Substitutions in a nanobody designed against a DUF1801 domain-containing protein

The target was a DUF1801 domain-containing protein from a Chloroflexota bacterium.

Target sequence: MADSAALEAGVNRLLEEHPPGLQAIERALRATIQAAFPSAIEQVDFGNKLIAFGHSMKIRGLLFAIIAHKEHVNLQLADGADLADPTGLIEGTGKRIRHVKIRSVEAASSPGVVALILAQLAARPAA

Starting nanobody, numbered sequentially along the chain: QVQLVESGGGLVQAGGSLRLSCAASGSLSKNGVFGWYRQAPGKQRELVAAILSRDKRFYADSVKGRFTLSRDNAKNTVYLQMNSLKPEDTAVYYCNVFNRNQYWGQGTQVTVSS

Co-folded model of the target and the binder:
């Protein structure tokens, strides 16, 4: 298990502010990203209220973020505008950054979500 | 450097079975994330099945219940058992490994006739 006490405490502190249903979705999505991206560098960003994942914490190294909203959780994809999306899950209007809205624990590990996580990894390999 | 060699593709009648193999050079043990993808003519490459860390298995809805992943760590090989094949399964199937870098095989053709 490659986590630190400080990281886990930060994740718990961030998520405790959210309703239990959103917390559950966030934790499920975090587990899915960790399973697909075991080498990820993970950081809680309290200023922006998100959990970031990447090859590094530099802008070019960031691939994913978990961001809670009022009634759903966003999986942010750094190159979302350029990813193949055969099931139509990607939303947003950014030039590169897009997101998937996750509304259930089951959706957080759905085959469609896993496919997009893997596609993002392929689009932005380690330097 | 990792090289991937797919095998097991071919022509089969609908309802039949095929077993795809993906043999990897070098060690890609517990840190490697394996995926089987397919691409039919005129379509985007799509994920079919994946083995993630801690041996978590995922299948596309279109193949769930019909396709089964297995892994032989001693042989550094991942298998895709494809049962109850349908014409819609016709595609070039690609093995992919992600372990900090991404590696693709050359692909193996699967053709399912009605």

Nothing was measured experimentally; all structures and all effects on binding were computed predictions.

The first variant combined Asp55Gly and Lys56Tyr in the binder's CDR2. Asp55 had no stable contact with the target, and Lys56 only grazed target Ala35. Given these substitutions, the binder was predicted to bind less well than the starting design, which remained the reference (the best design so far). Tyr56 rested against Ala35, while Gly55 formed no lasting contact. The added packing did not explain the loss.

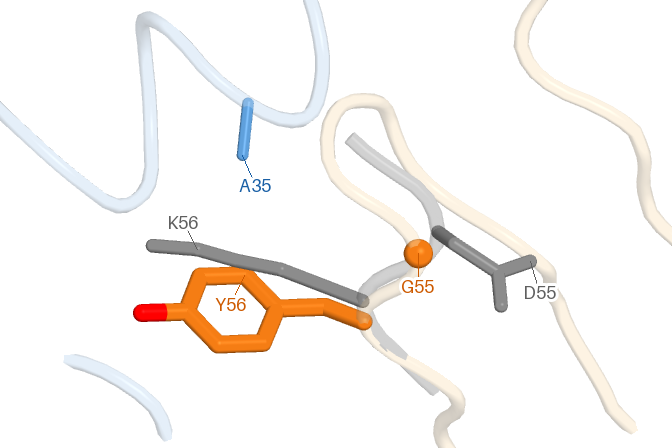
Lys56Tyr and Asp55Gly with target Ala35, showing old side chains in gray, new ones in orange and target residues in blue. The close-ups each come from a single predicted structure, whose polar contacts are dashed; only those that persist from model to model count as bonds in the text.

The second variant paired Leu52Ile in CDR2 with Arg100Ser in CDR3. Leu52 lay against the target's helical residues Ala35, Ala36 and Leu118, whereas Arg100 hardly reached target Ala126. The pair was likely a major setback and was not retained. The binder could no longer be placed on the target with confidence. Isoleucine branches closer to the backbone than leucine and may have fitted this nonpolar patch poorly, but its effect could not be separated from that of Arg100Ser.

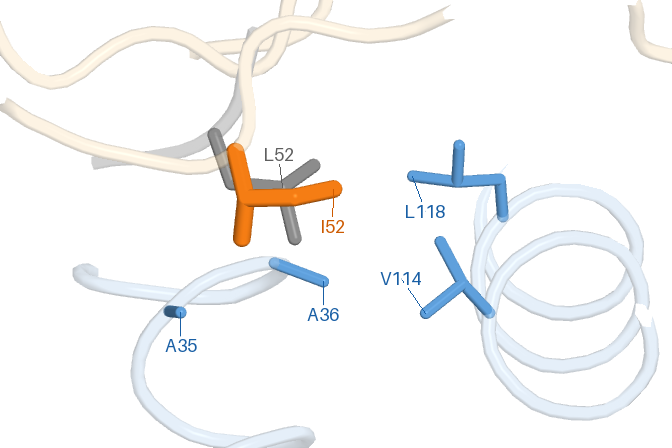
Leu52Ile, superimposed on the earlier design's pose, with target Ala35, Ala36, Val114 and Leu118.

The third variant carried Asn31Phe in CDR1 with Ser53Thr and Arg54Asn in CDR2. Asn31 brushed target Pro38, and Arg54 had no consistent partner. Ser53 packed against target Ala35 and Pro38, and hydrogen-bonded to the Ala35 backbone through its own backbone and its hydroxyl. Compared with the reference, this variant showed a predicted gain in affinity and replaced it. Phe31 had no stable target contact, Thr53 kept the hydrogen bonds but packed only against Pro38, and Asn54 settled against Ala35. That new contact may have helped, although no single substitution could be credited.

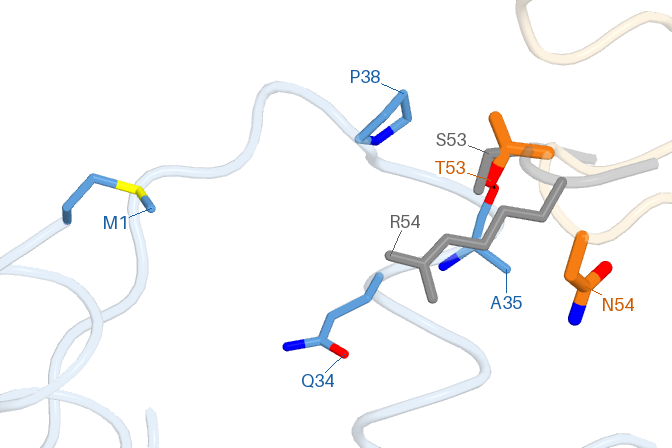
Ser53Thr and Arg54Asn with target Gln34, Ala35 and Pro38.

The fourth variant introduced Val33Phe in CDR1, where the valine touched target Ala36. With this substitution, the binder was expected to bind more weakly, so valine stayed. Phe33 contacted target Leu118 and Leu121 instead of Ala36, and binder Leu52 lost a contact it had made with target Val114. The larger ring probably disturbed the neighboring fit, offsetting the hydrophobic surface it added.

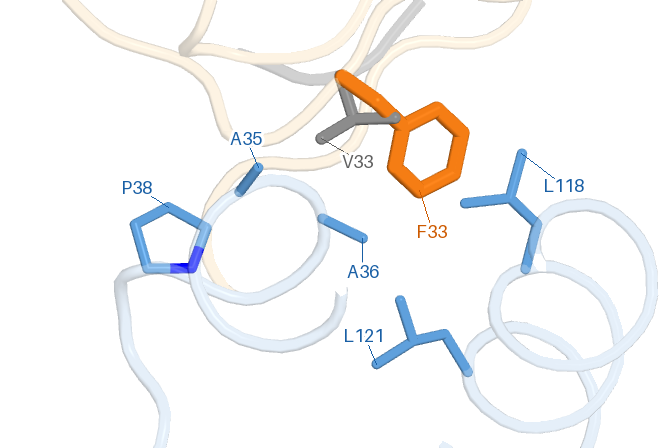
Val33Phe with target Ala36, Leu118 and Leu121.

The fifth variant combined Asn54Ala and Tyr59Lys in CDR2. Asn54 sat against target Ala35, and Tyr59 made marginal contact with target Pro111. Together the substitutions were likely a large step backward, and both were dropped. No reliable bound arrangement emerged. Shortening residue 54 may have removed useful packing, or exchanging an aromatic ring for a charge at 59 may have been costly.

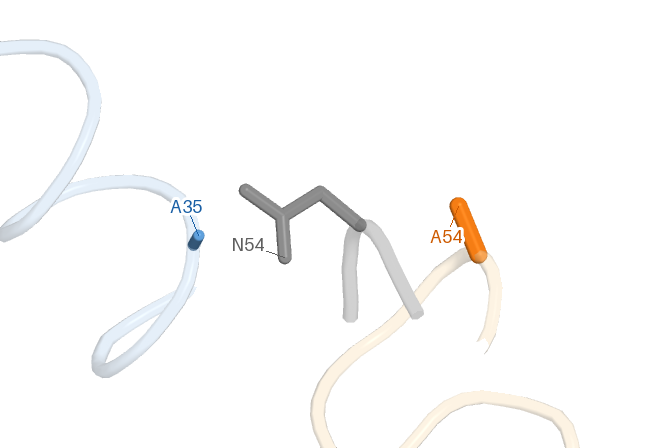
Asn54Ala, superimposed on the earlier design's pose, with target Ala35.

The sixth variant, Thr53Ser, restored the original residue at this CDR2 position. Thr53 hydrogen-bonded to the backbone of target Ala35 and leaned on target Pro38. Relative to the reference, the variant gained predicted affinity and was carried forward. Ser53 preserved those interactions and recovered packing against Ala35, suggesting that threonine's extra methyl group hindered a close approach where the target helix gives way to a loop. The third variant's gain therefore probably came from Asn31Phe, Arg54Asn or both.

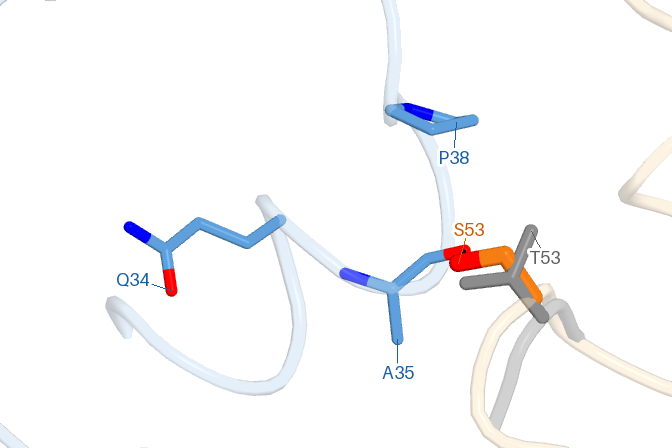
Thr53Ser with target Gln34, Ala35 and Pro38.

The seventh variant, Ser53Tyr, replaced the same serine, with its hydrogen bonds to target Ala35 and its packing against Ala35 and Pro38. Given tyrosine here, the binder was predicted to bind far less well, and serine was kept. Tyr53 retained the packing and the bond between backbones, but the side-chain hydrogen bond disappeared. Its hydroxyl, at the far end of a rigid ring, presumably could not reach the backbone group that serine engaged.

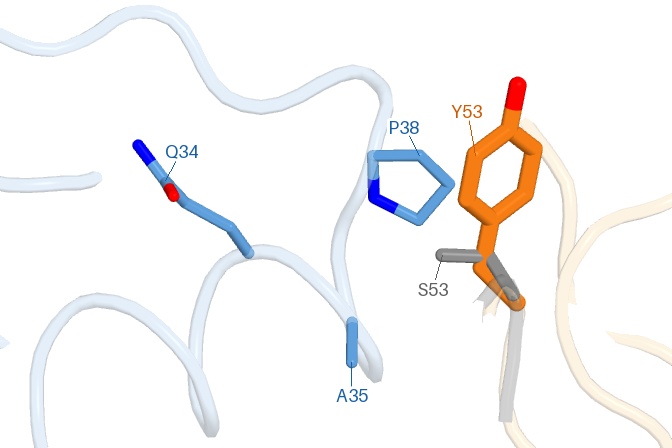
Ser53Tyr with target Gln34, Ala35 and Pro38.

The eighth variant joined Asn54Ser in CDR2 to Asn101Arg and Gln102Ser in CDR3. Asn54 and Gln102 rested on target Ala35 and Ala122, respectively, while Asn101 skimmed target Ala126. The combination was likely a severe setback and was discarded. Ser54 scarcely reached Ala35, Arg101 grazed target Pro125 and Ala126, and Ser102 still met Ala122. Binder Arg100 gained a backbone hydrogen bond to the Ala126 backbone, but looser packing by the short serines may have outweighed it.

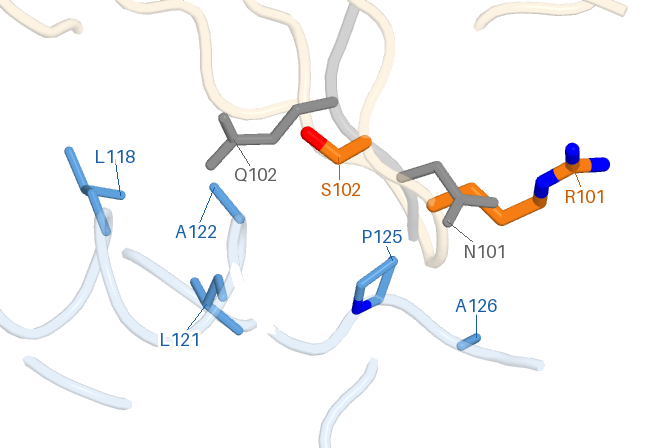
Gln102Ser and Asn101Arg with target Leu121, Ala122, Pro125 and Ala126.

The ninth variant carried Asn101Arg alone, replacing the CDR3 asparagine that lightly touched target Ala126. In comparison with the reference, it showed essentially no change in predicted affinity and was not adopted. Arg101 found no steady partner, consistent with a position that contributed little in this loop. The eighth variant's loss thus more likely involved Asn54Ser, Gln102Ser or both.

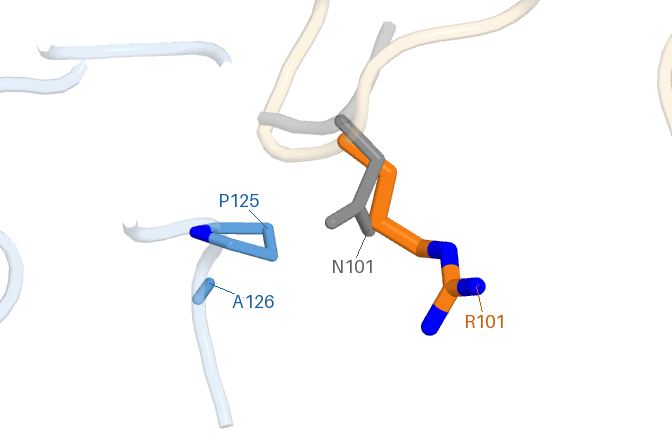
Asn101Arg with target Pro125 and Ala126.

The tenth variant paired Phe98His and Arg100Gly in CDR3. Phe98 packed against target Phe37 and Leu121, and Arg100 made only glancing contact with target Ser39, His55 and Ala126. With both substitutions, the binder was predicted to bind better and became the reference. His98 hydrogen-bonded to the backbone of target Ala36, and the Gly100 backbone bonded to Ser39. Histidine offers polar ring atoms that phenylalanine lacks, and glycine may have let the loop bend closer, but their contributions were not separated.

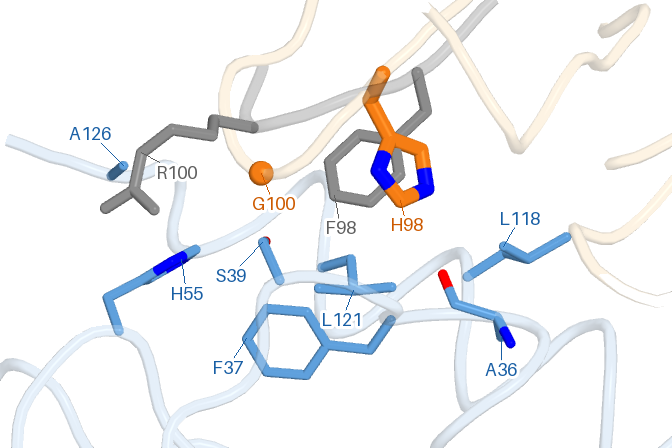
Phe98His and Arg100Gly with target Ala36, Phe37, Ser39 and Leu121.

The eleventh variant introduced Asn101Arg into this altered CDR3, where Asn101 still only brushed target Ala126. The substitution was likely an improvement and was retained. Arg101 lay against Ala126, and binder Gly100 exchanged its hydrogen bond with target Ser39 for one to the Ala126 backbone. Because the same substitution had been neutral earlier, its benefit apparently depended on His98, Gly100 or both, perhaps because a more flexible loop could bring arginine's long side chain alongside the target's C-terminal tail.

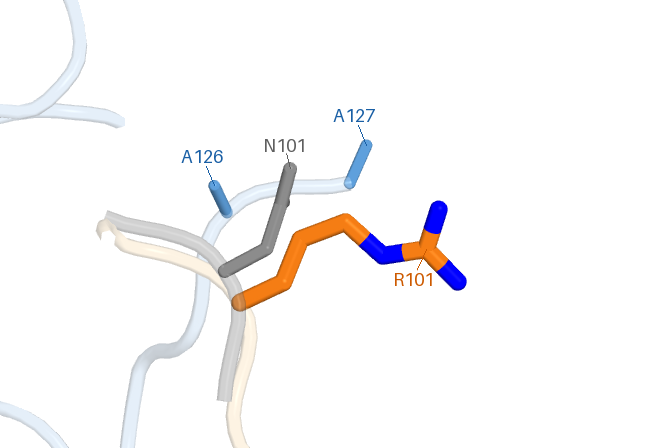
Asn101Arg with target Ala126 and Ala127.

The twelfth variant combined Leu52Arg in CDR2 with Arg101Gly in CDR3. Leu52 was seated on target Ala35, Ala36 and Val114, and Arg101 on target Ala126. Against the reference, the variant showed a large predicted loss of affinity and was set aside. Its position on the target was too uncertain to assign contacts. Placing a charge on a nonpolar patch was a plausible cause, though removing the side chain at 101 could also have contributed.

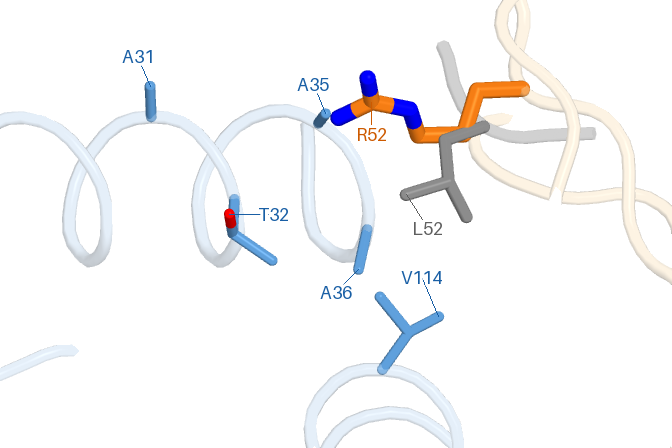
Leu52Arg, superimposed on the earlier design's pose, with target Thr32, Ala35, Ala36 and Val114.

The thirteenth variant carried Ser53Trp and Phe58Trp in CDR2. Ser53 hydrogen-bonded to target Ala35 and fitted against it and Pro38, while Phe58 covered target Ser109 and Val114. Given the two tryptophans, the binder was expected to bind much more weakly, and neither was kept. No dependable model of the complex was obtained. Tryptophan at 53 would add bulk and remove the hydroxyl, in keeping with the apparent preference for serine, but crowding at 58 could not be excluded.

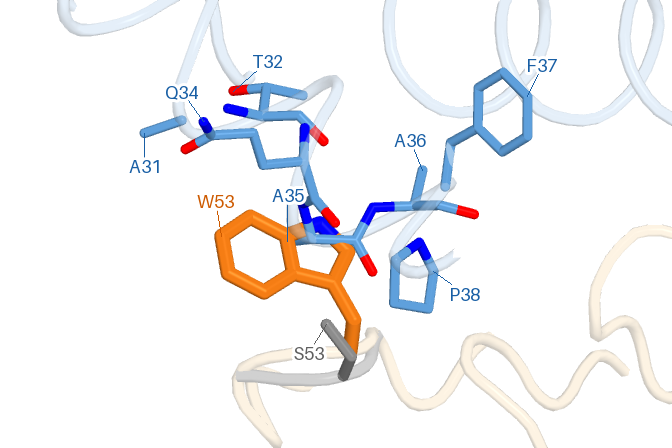
Ser53Trp, superimposed on the earlier design's pose, with target Gln34, Ala35, Ala36 and Pro38.

The fourteenth variant paired His98Tyr and Gln102Trp in CDR3. In the reference, His98 bonded to the backbone of target Ala36 and touched target Leu121, and Gln102 lay against target Ala122 and Pro125. The pair was likely a substantial setback and was not carried forward. Tyr98 kept the Leu121 contact but lost the hydrogen bond, while Trp102 packed against target Leu118, Leu121 and Ala122. Elsewhere, binder Val33 lost contact with target Pro38, and the backbone of binder Asn99 lost a hydrogen bond to target Ser39. One or both larger rings may have displaced the loop from its polar partners.

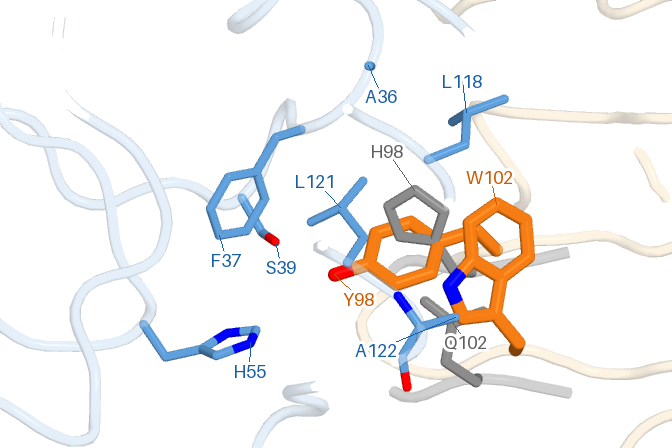
His98Tyr and Gln102Trp with target Ala36, Ser39, Leu118, Leu121 and Ala122.

The fifteenth variant introduced Arg101Lys in CDR3, where the arginine rested on target Ala126. Compared with the reference, it showed no appreciable change in predicted affinity, so arginine remained. Lys101 made the same contact, suggesting that a long, positively charged side chain sufficed and that arginine's guanidinium group was not specifically required.

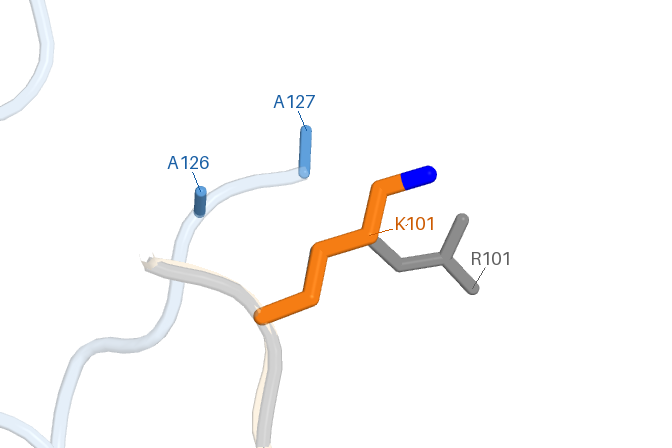
Arg101Lys with target Ala126 and Ala127.

The best design overall was the eleventh variant, which differed from the start by Asn31Phe, Arg54Asn, Phe98His, Arg100Gly and Asn101Arg. It was predicted to bind far better than the starting nanobody, and its interface was modelled with confidence.

Final sequence: QVQLVESGGGLVQAGGSLRLSCAASGSLSKFGVFGWYRQAPGKQRELVAAILSNDKRFYADSVKGRFTLSRDNAKNTVYLQMNSLKPEDTAVYYCNVHNGRQYWGQGTQVTVSS

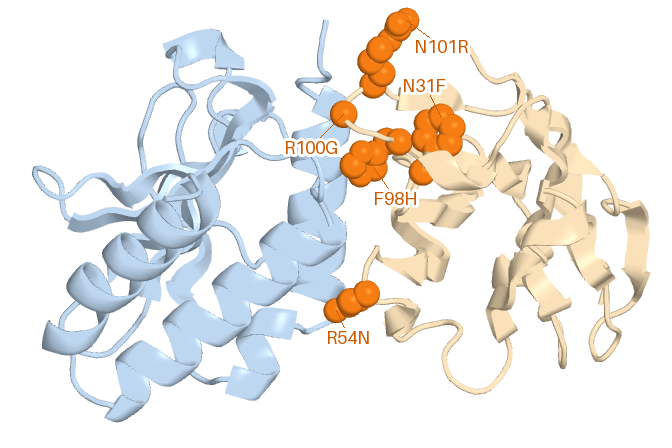
The whole final complex, with the target in pale blue, the binder in pale orange and the side chains that differ from the start as orange spheres.

Overall, the predictions favored a binder that covered the target's nonpolar helical surface and hydrogen-bonded to the backbone nearby. Hydrophobic packing came from binder Val33 on target Ala36 and Pro38, Leu52 on target Ala35, Ala36 and Val114, and Phe58 on target Ser109 and Val114. In the binder's framework, which was never varied, Leu47 met target Ala115 and Leu118, and Gln44 met target Ala84. The clearest preference was for a small hydroxyl-bearing residue, serine, at binder position 53, bonded to the backbone of target Ala35. Asparagine at 54 also appeared favorable, although it was only changed alongside other positions.

In CDR3, the predictions favored histidine at 98, bonded to target Ala36, together with glycine at 100. In that setting, arginine or lysine at 101 packed against target Ala126, the loop's backbone bonded to target Ser39 and Ala126, and binder Gln102 rested on target Ala122 and Pro125. The predictions disfavored large aromatic residues at binder positions 33 and 53. On the less direct evidence of combined substitutions, they also argued against isoleucine or arginine at 52, shorter side chains at 54 and 102, and larger rings at 58, 98 and 102.